A binder at this site must pair with charged carboxylates while covering the aromatic and aliphatic side chains between them, across a surface of helices, strands and loops. The target is the response regulatory domain of RpfG, a cyclic di-GMP phosphodiesterase from Xanthomonas campestris pv. campestris, and the binder is a nanobody. Every structure and binding outcome described here is computed, not measured.

Target sequence: NIVIVDDQMSARTMLRHVIEDIAPELKVYDFGDPLDALSWCEAGRVDLLLLDYRMPGMDGLEFARRLRRLPSHRDIPIILITIVGDEPIRQAALEAGVIDFLVKPIRPRELRARCSNLL

Starting nanobody: EVQLVESGGGLVQPGGSLRLSCAASGFTIDDHNLAWFRQAPGKEREGVSGIRVYTGKTYYADSVKGRFTISSDNAKNTVYLQMNSLRPEDTAVYYCARYVRPSFRGRPKIQVLYWGKGTLVTVSS

Structure prediction before any mutation:
């Protein structure tokens, strides 16, 4: 299972299409609400998380910290999606257990390469 | 372990009222979506009412709107369903559920993650 968390539907749709192209057998669930996503991740298995940093209410850094507190979810690969100018948060994100970063605008070939390495 | 335990069901006459309770354990309800579903004999389980506890936003099936009220008490980790003006067609086993609303293949869906055991409500004269 692959989980996408991003408050913008257009971003989620683009990410989903890229993942479905590289691995059509994988189940992709996407969420606009980070609390829904955390609740789902608590109950299910997650193989890869694509997580937007800038979200209203709960940003991606707080999401990652809360996810890592869940007993069975410490090893889930997390790719944090940022924009130019978000570089200062990278150390905190690595400490929160994020393993890789993508900068918007997302290039499909770059996303494919990073996801293929983790899958 | 996540558990949802319903109570408050029973036999009531048409026009009467009942209040159902759903006590949650293994998680705090504050950041989750809770709902009541019901299943009448020979019918499929259907959604009755839901609450997104974090925002307080509520949802009701058309058949119960105006008669049923969902609420939460975060301090007691409990969700309630106040059922007024009960009708014989409200007879069912009522289930508490924790759910989420993912999108899958571009389509929003409701996915129940945990079900309670149910409490029977019988509306009969």
């Amino acid at each position: 299972n692959i989980v996408i968390v991003d408050d913008q539907m257009s971003a989620r749709t683009m990410l989903r299409h890229v993942i479905e192209d590289i691995a059509p057998e994988l189940k992709v669930y996407d969420f606009g609400d980070p609390l829904d996503a955390l609740s789902w991740c608590e109950a299910g298995r997650v193989d890869l998380l694509l997580l937007d940093y800038r979200m209203p209410g709960m940003d991606g850094l707080e999401f990652a910290r809360r996810l890592r507190r869940l007993p069975s979810h410490r090893d889930i690969p997390i790719i944090l999606i940022t924009i130019v100018g978000d570089e200062p948060i990278r150390q905190a994100a690595l400490e929160a257990g994020v393993i890789d970063f993508l900068v918007k605008p997302i290039r499909p070939r770059e996303l494919r390469a990073r996801c293929s390495n983790l899958l | 372990e996540v558990q949802l335990v319903e109570s408050g069901g029973g036999l009531v006459q048409p026009g009467g009222s009942l209040r159902l309770s759903c006590a949650a354990s293994g998680f705090t309800i504050d950041d989750h979506n809770l709902a009541w579903f019901r299943q009448a004999p020979g019918k499929e389980r259907e959604g009755v009412s839901g609450i997104r506890v974090y925002t307080g936003k509520t949802y009701y099936a058309d058949s119960v709107k105006g008669r049923f009220t969902i609420s939460s008490d975060n301090a007691k980790n409990t969700v309630y369903l106040q059922m007024n003006s009960l009708r014989p067609e409200d007879t069912a086993v009522y289930y508490c559920a924790r759910y989420v609303r993912p999108s899958f293949r571009g389509r929003p869906k409701i996915q129940v993650l945990y079900w309670g055991k149910g409490t029977l409500v019988t509306v009969s004269s």

Residues are numbered sequentially along each chain, not by an antibody scheme. Each variant is made from the parent, the best design so far, and compared with it. Replacements are always in the binder.

Tyr54 in CDR2 rests against target Leu35. What does Tyr54→Arg do?

Result: Predicted affinity rises, and this variant becomes the parent. Arg54 keeps the Leu35 contact and adds a salt bridge to target Asp33. Arginine probably suits the spot because its hydrocarbon stem can cover the leucine while its charged tip reaches the carboxylate.

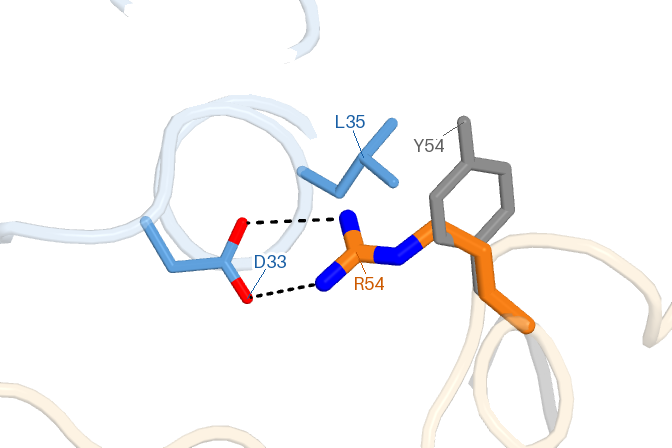
Tyr54→Arg beside target Asp33 and Leu35, with the old side chain gray, the new one orange and target residues blue. Throughout, dashed lines are the polar contacts of just the one model drawn; a bond that most other predictions lack is treated as absent in the text.

In CDR3, Leu113 touches target Ser39, Trp40 and Ala43, and Tyr114 also meets Ala43. How does Leu113→Trp + Tyr114→Ala fare?

Result: The pair is predicted to be very harmful. Trp113 retains Trp40 and Ala43 but loses Ser39, and Ala114 makes no stable contact. Binder Val100 and Arg101 each lose a contact with target Asp36, suggesting that the loop shifts. Either replacement could be responsible.

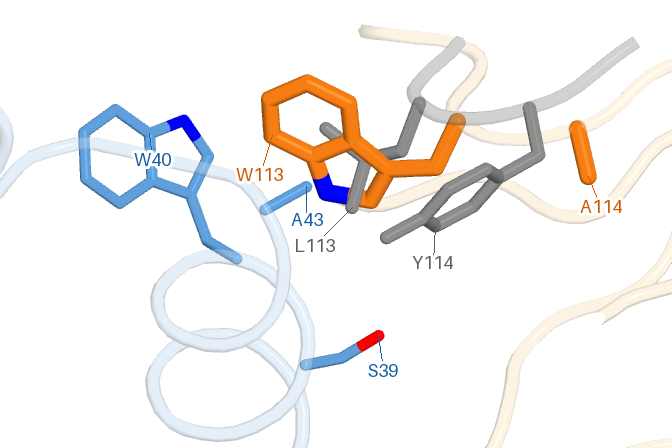
Leu113→Trp + Tyr114→Ala beside target Ser39, Trp40 and Ala43.

Pro102 in CDR3 lies against the rings of target Tyr29 and Phe31. What follows from Pro102→Val?

Result: The replacement is predicted to be helpful and is carried forward. Val102 touches the same two rings, so the contacts alone do not explain the gain. A branched side chain or a less constrained backbone may fit them better. Elsewhere, binder Arg54 now sits near the like charge of target Arg66.

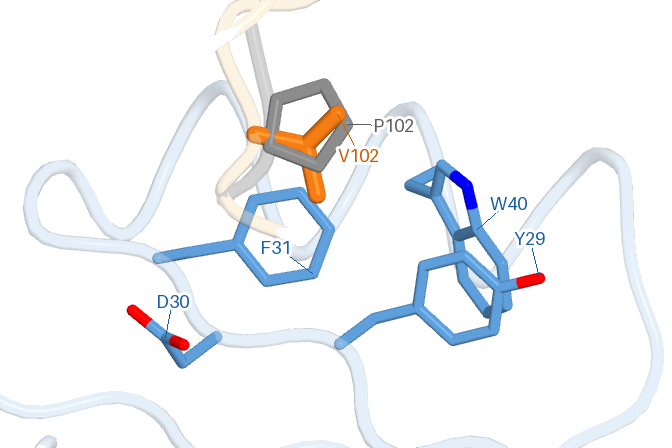
Pro102→Val with target Tyr29, Asp30, Phe31 and Trp40.

His32 in CDR1 hydrogen-bonds to target Ser39, while binder Arg54 touches target Leu35 close to Arg66. What happens with His32→Tyr + Arg54→His?

Result: Predicted affinity rises, and both replacements enter the parent. Tyr32 lies against target Ser39 and Glu42 and hydrogen-bonds to the glutamate. His54 keeps Leu35 without placing a like charge by Arg66. The added contacts, reduced repulsion or both may account for the gain.

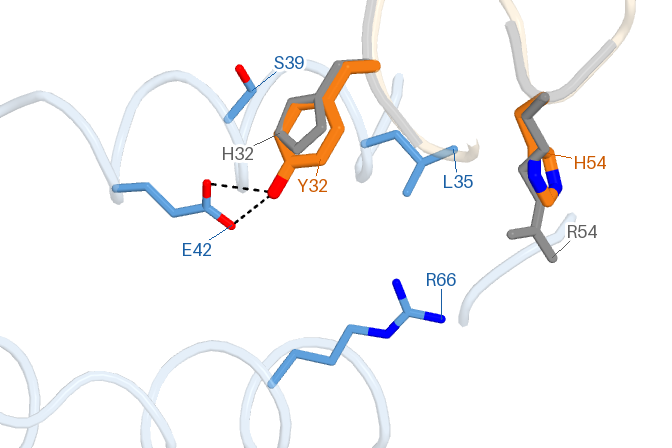
His32→Tyr + Arg54→His with target Leu35, Ser39, Glu42 and Arg66.

Phe104 in CDR3 leans on target Lys27 and Tyr29. Does Phe104→Tyr matter?

Result: It is predicted to be harmless but no better, so the parent stays. Tyr104 meets the same two residues, and its hydroxyl appears to add little.

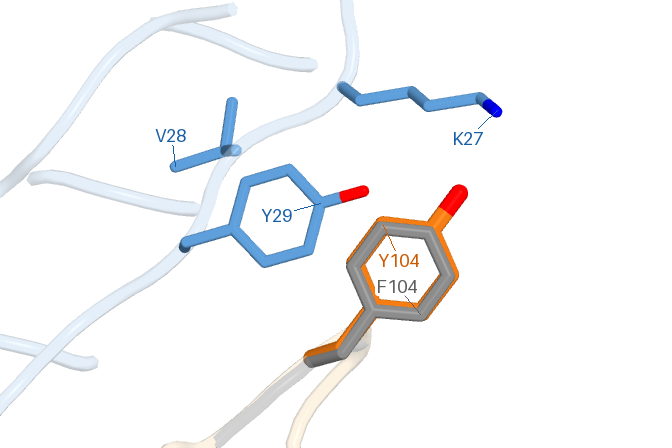
Phe104→Tyr next to target Lys27, Val28 and Tyr29.

Binder Asn33 in CDR1 hydrogen-bonds to target Asp36, and binder Tyr114 touches target Ala43. What comes of Asn33→Val + Tyr114→Asp?

Result: Predicted affinity falls steeply. The nanobody cannot be placed reliably on the target, so no new contacts can be read. Valine's side chain cannot hydrogen-bond, and aspartate brings charge to a nonpolar contact; either might cause the loss.

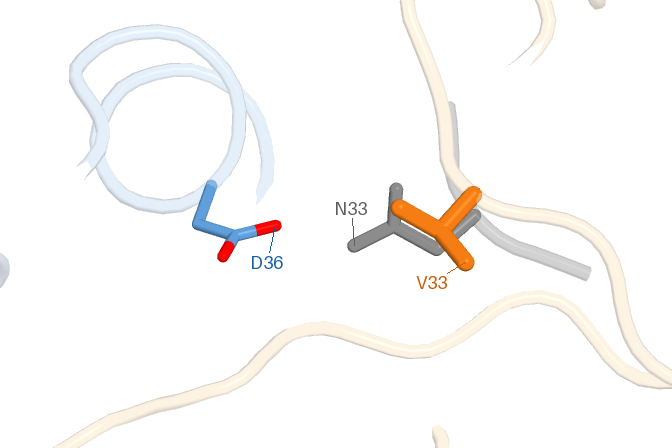
Asn33→Val with target Asp36.

Binder Asn33 bonds to target Asp36, and binder Val102 covers target Tyr29 and Phe31. What is the effect of Asn33→Gln + Val102→Ala?

Result: Together they are predicted to be very harmful. Gln33 still bonds to Asp36, but Ala102 reaches only Phe31. Binder Arg101 loses its salt bridge to target Asp33, while binder Arg52 gains bridges to Asp33 and Asp36. Thinner packing and a rearranged polar network are both plausible causes.

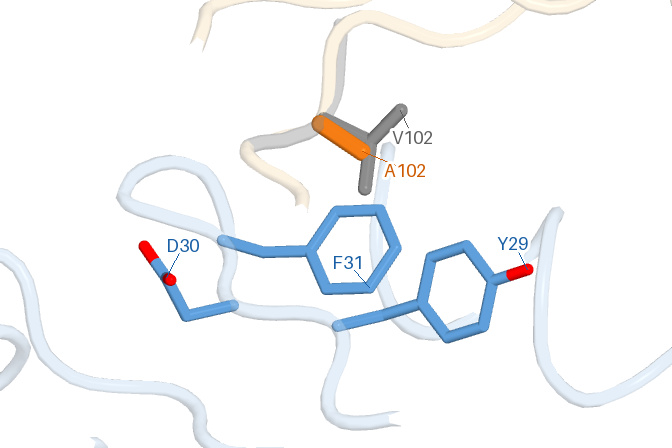
Val102→Ala with target Tyr29, Asp30 and Phe31.

Binder Leu113 spans target Ser39, Trp40 and Ala43. How does Leu113→Phe compare?

Result: Predicted affinity falls. Phe113 keeps only Trp40 and Ala43, binder Arg98 loses its hydrogen bond to Ser39, and binder Tyr114 leaves Ala43. The rigid ring may fit this helix less well and displace its neighbours.

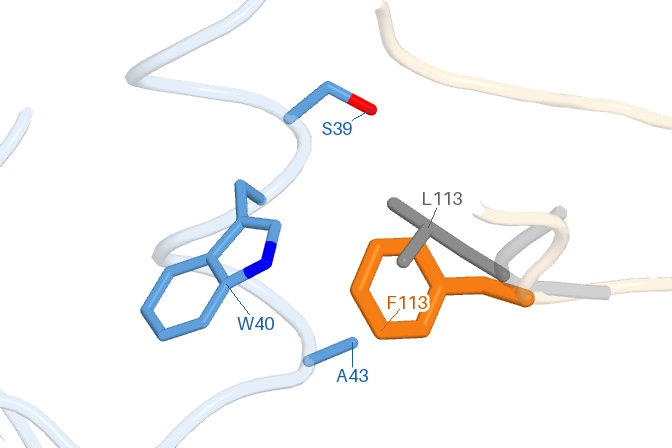
Leu113→Phe against target Ser39, Trp40 and Ala43.

Ser103 in CDR3 makes a backbone-to-backbone hydrogen bond with target Asp30, and its neighbour Phe104 touches target Lys27 and Tyr29. What does Ser103→Gly + Phe104→Tyr change?

Result: Predicted affinity holds about level, and the parent is kept. The bond and the ring contacts survive, as is reasonable when one needs only a main chain and the others still have a ring.

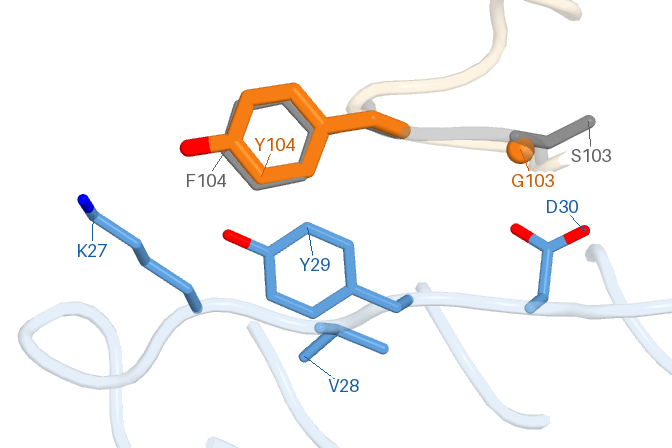
Ser103→Gly + Phe104→Tyr along target Lys27, Val28, Tyr29 and Asp30.

Binder Phe104 sits on target Lys27 and Tyr29, while Arg105 in CDR3 only grazes target Arg16, Glu20 and Val28. What about Phe104→Tyr + Arg105→Tyr?

Result: This pair is predicted to be harmful. Tyr104 keeps both contacts, and Tyr105 brushes Arg16 and Glu20. Since Phe104→Tyr alone is neutral, suspicion falls on Arg105→Tyr. Such faint contacts explain little, though a longer-range attraction to Glu20 may be lost.

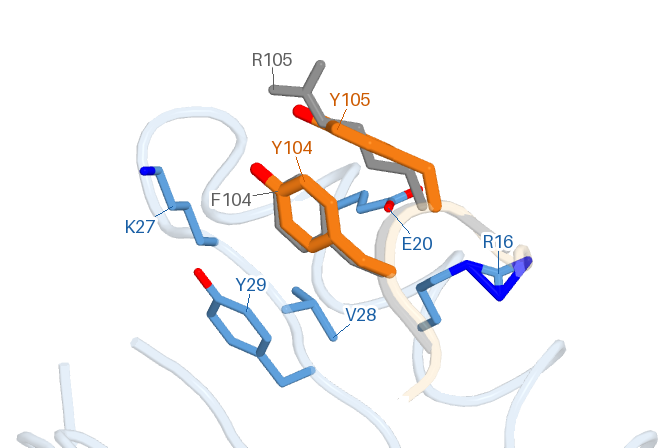
Phe104→Tyr + Arg105→Tyr with target Arg16, Glu20, Lys27, Val28 and Tyr29.

Binder Asn33 offers a small amide to target Asp36. Where does Asn33→Tyr lead?

Result: Predicted affinity falls. Tyr33 touches target Asp33 and Asp36, but its hydrogen bond goes to Asp33. Packing is lost between binder Asp31 and target Leu35, and between binder Arg101 and Asp36. The large ring seems to disturb more than it supplies.

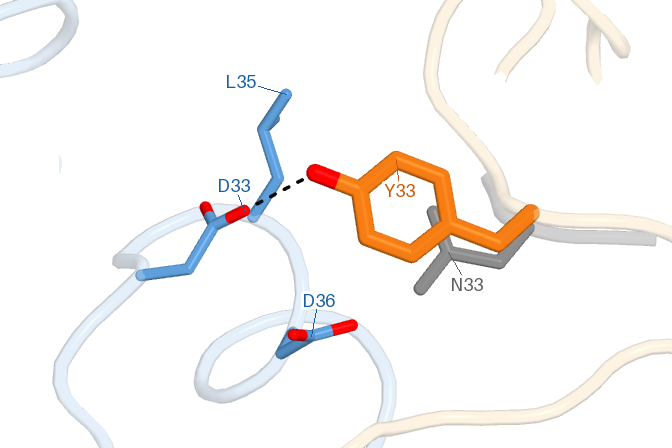
Asn33→Tyr near target Asp33, Leu35 and Asp36.

Binder Ser103 pairs its backbone with that of target Asp30. What does Ser103→Gly do by itself?

Result: The replacement is predicted to be harmless, and the parent stands. Gly103 makes the same bond, which suggests that the serine side chain is dispensable.

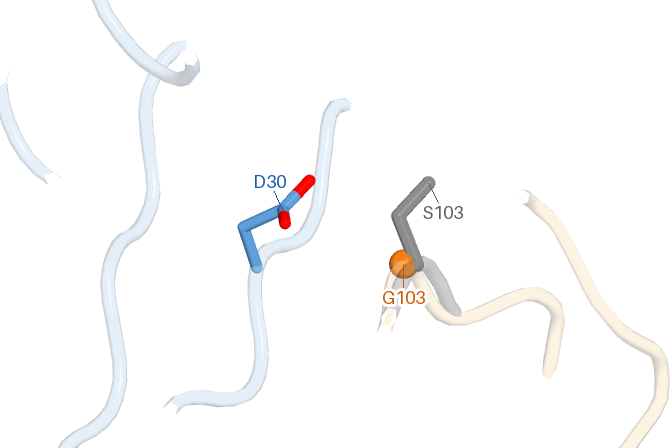
Ser103→Gly opposite target Asp30.

Binder Val102 nestles against target Tyr29 and Phe31. How does the interface respond to Val102→Arg?

Result: The change is predicted to be harmful. Arg102 still touches both rings, but binder Phe104 comes away from target Lys27 and Tyr29. A long, charged side chain probably unsettles this stretch of the loop.

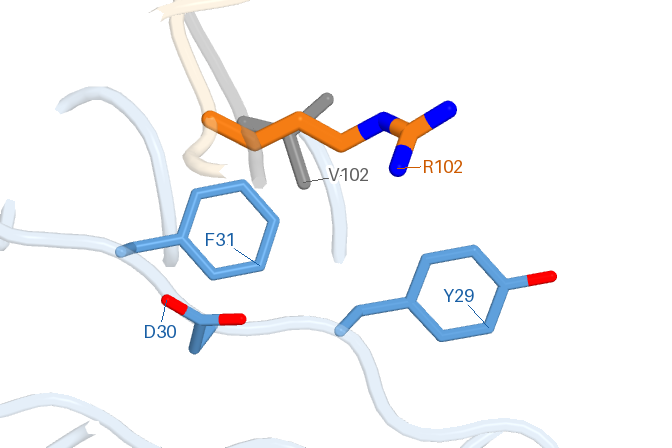
Val102→Arg with target Tyr29, Asp30 and Phe31.

Asp31 in CDR1 touches target Leu35 and forms a salt bridge with target Arg66, while binder Ser103 bonds to the backbone of target Asp30. What happens with Asp31→Ile + Ser103→Gly?

Result: Predicted affinity is essentially unchanged, and neither replacement is kept. Ile31 retains Leu35 without the salt bridge, and Gly103 retains the backbone bond. The bridge may be worth little, or nonpolar packing may offset its loss.

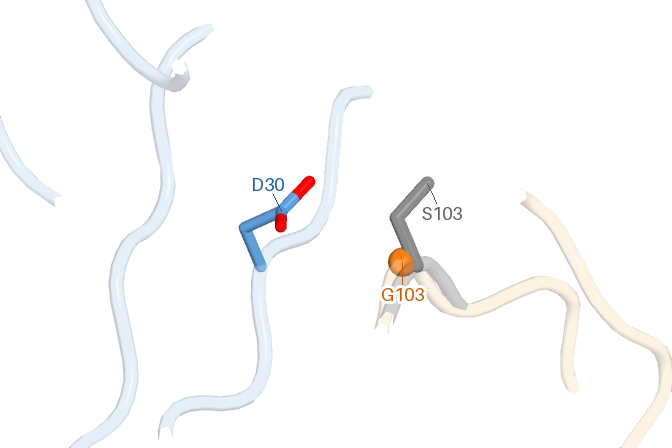
Ser103→Gly with target Asp30.

Gly106 in CDR3 lies just within reach of target Arg16. What does Gly106→His bring?

Result: Predicted affinity falls, even though His106 now rests against Arg16. The contacts do not explain this; the loop may depend on a backbone shape that glycine adopts more easily.

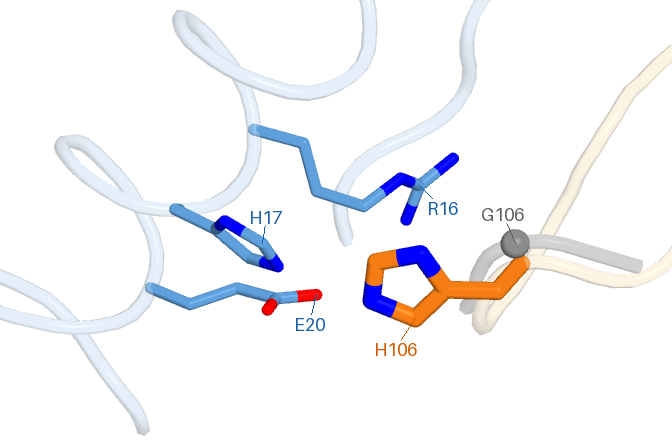
Gly106→His near target Arg16, His17 and Glu20.

Binder Leu113 covers target Ser39, Trp40 and Ala43, sharing Ala43 with binder Tyr114. How does Leu113→Val + Tyr114→Asn turn out?

Result: Predicted affinity falls sharply. Val113 keeps Trp40 and Ala43 but misses Ser39, and Asn114 finds no lasting partner. Smaller side chains probably leave this helix poorly covered, although the two effects cannot be separated.

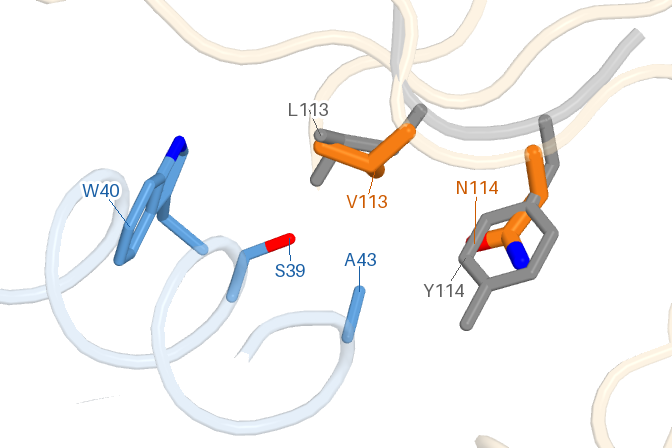
Leu113→Val + Tyr114→Asn beside target Ser39, Trp40 and Ala43.

The best design overall carries His32→Tyr + Tyr54→His + Pro102→Val. Its interface is modelled with confidence, and its predicted binding is far better than that of the starting nanobody.

Final nanobody: EVQLVESGGGLVQPGGSLRLSCAASGFTIDDYNLAWFRQAPGKEREGVSGIRVHTGKTYYADSVKGRFTISSDNAKNTVYLQMNSLRPEDTAVYYCARYVRVSFRGRPKIQVLYWGKGTLVTVSS

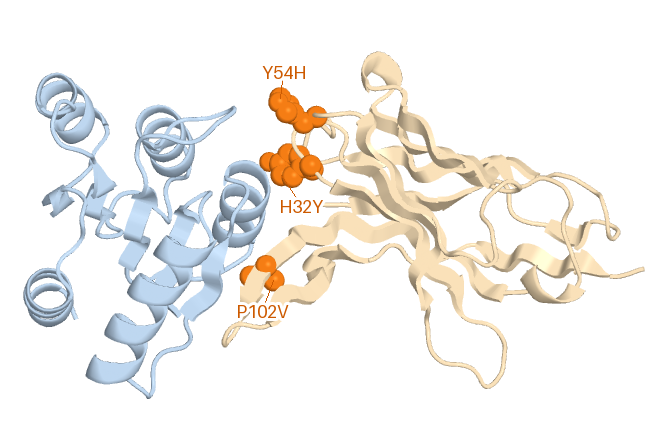
The final complex, with the target pale blue, the binder pale orange and side chains that differ from the start as orange spheres.

Around the target's acidic residues, the predictions favor hydrogen-bond donors and positive charges. Binder Asn33 meets target Asp36, binder Arg101 bridges target Asp33 and Asp36, and binder Tyr32 and Arg98 engage target Glu42. Binder positions 31 and 54 cover target Leu35, with aspartate or isoleucine acceptable at 31, and histidine at 54 favored in combination with Tyr32.

Along the target's strand, they favor a compact nonpolar valine at binder position 102, a backbone hydrogen bond at 103, and phenylalanine or tyrosine at 104. Around target Trp40 and Ala43, binder Val100, Leu113 and Tyr114 supply the packing, and binder Gln111 adds a hydrogen bond.

The predictions argue against exchanging the binder's Leu113 and Tyr114 together, and against phenylalanine at 113, arginine at 102, tyrosine at 105 or histidine at 106. Every variant lacking binder Asn33 also fares worse, though only the tyrosine is tested alone. A new contact is best judged together with what it costs the neighbouring residues.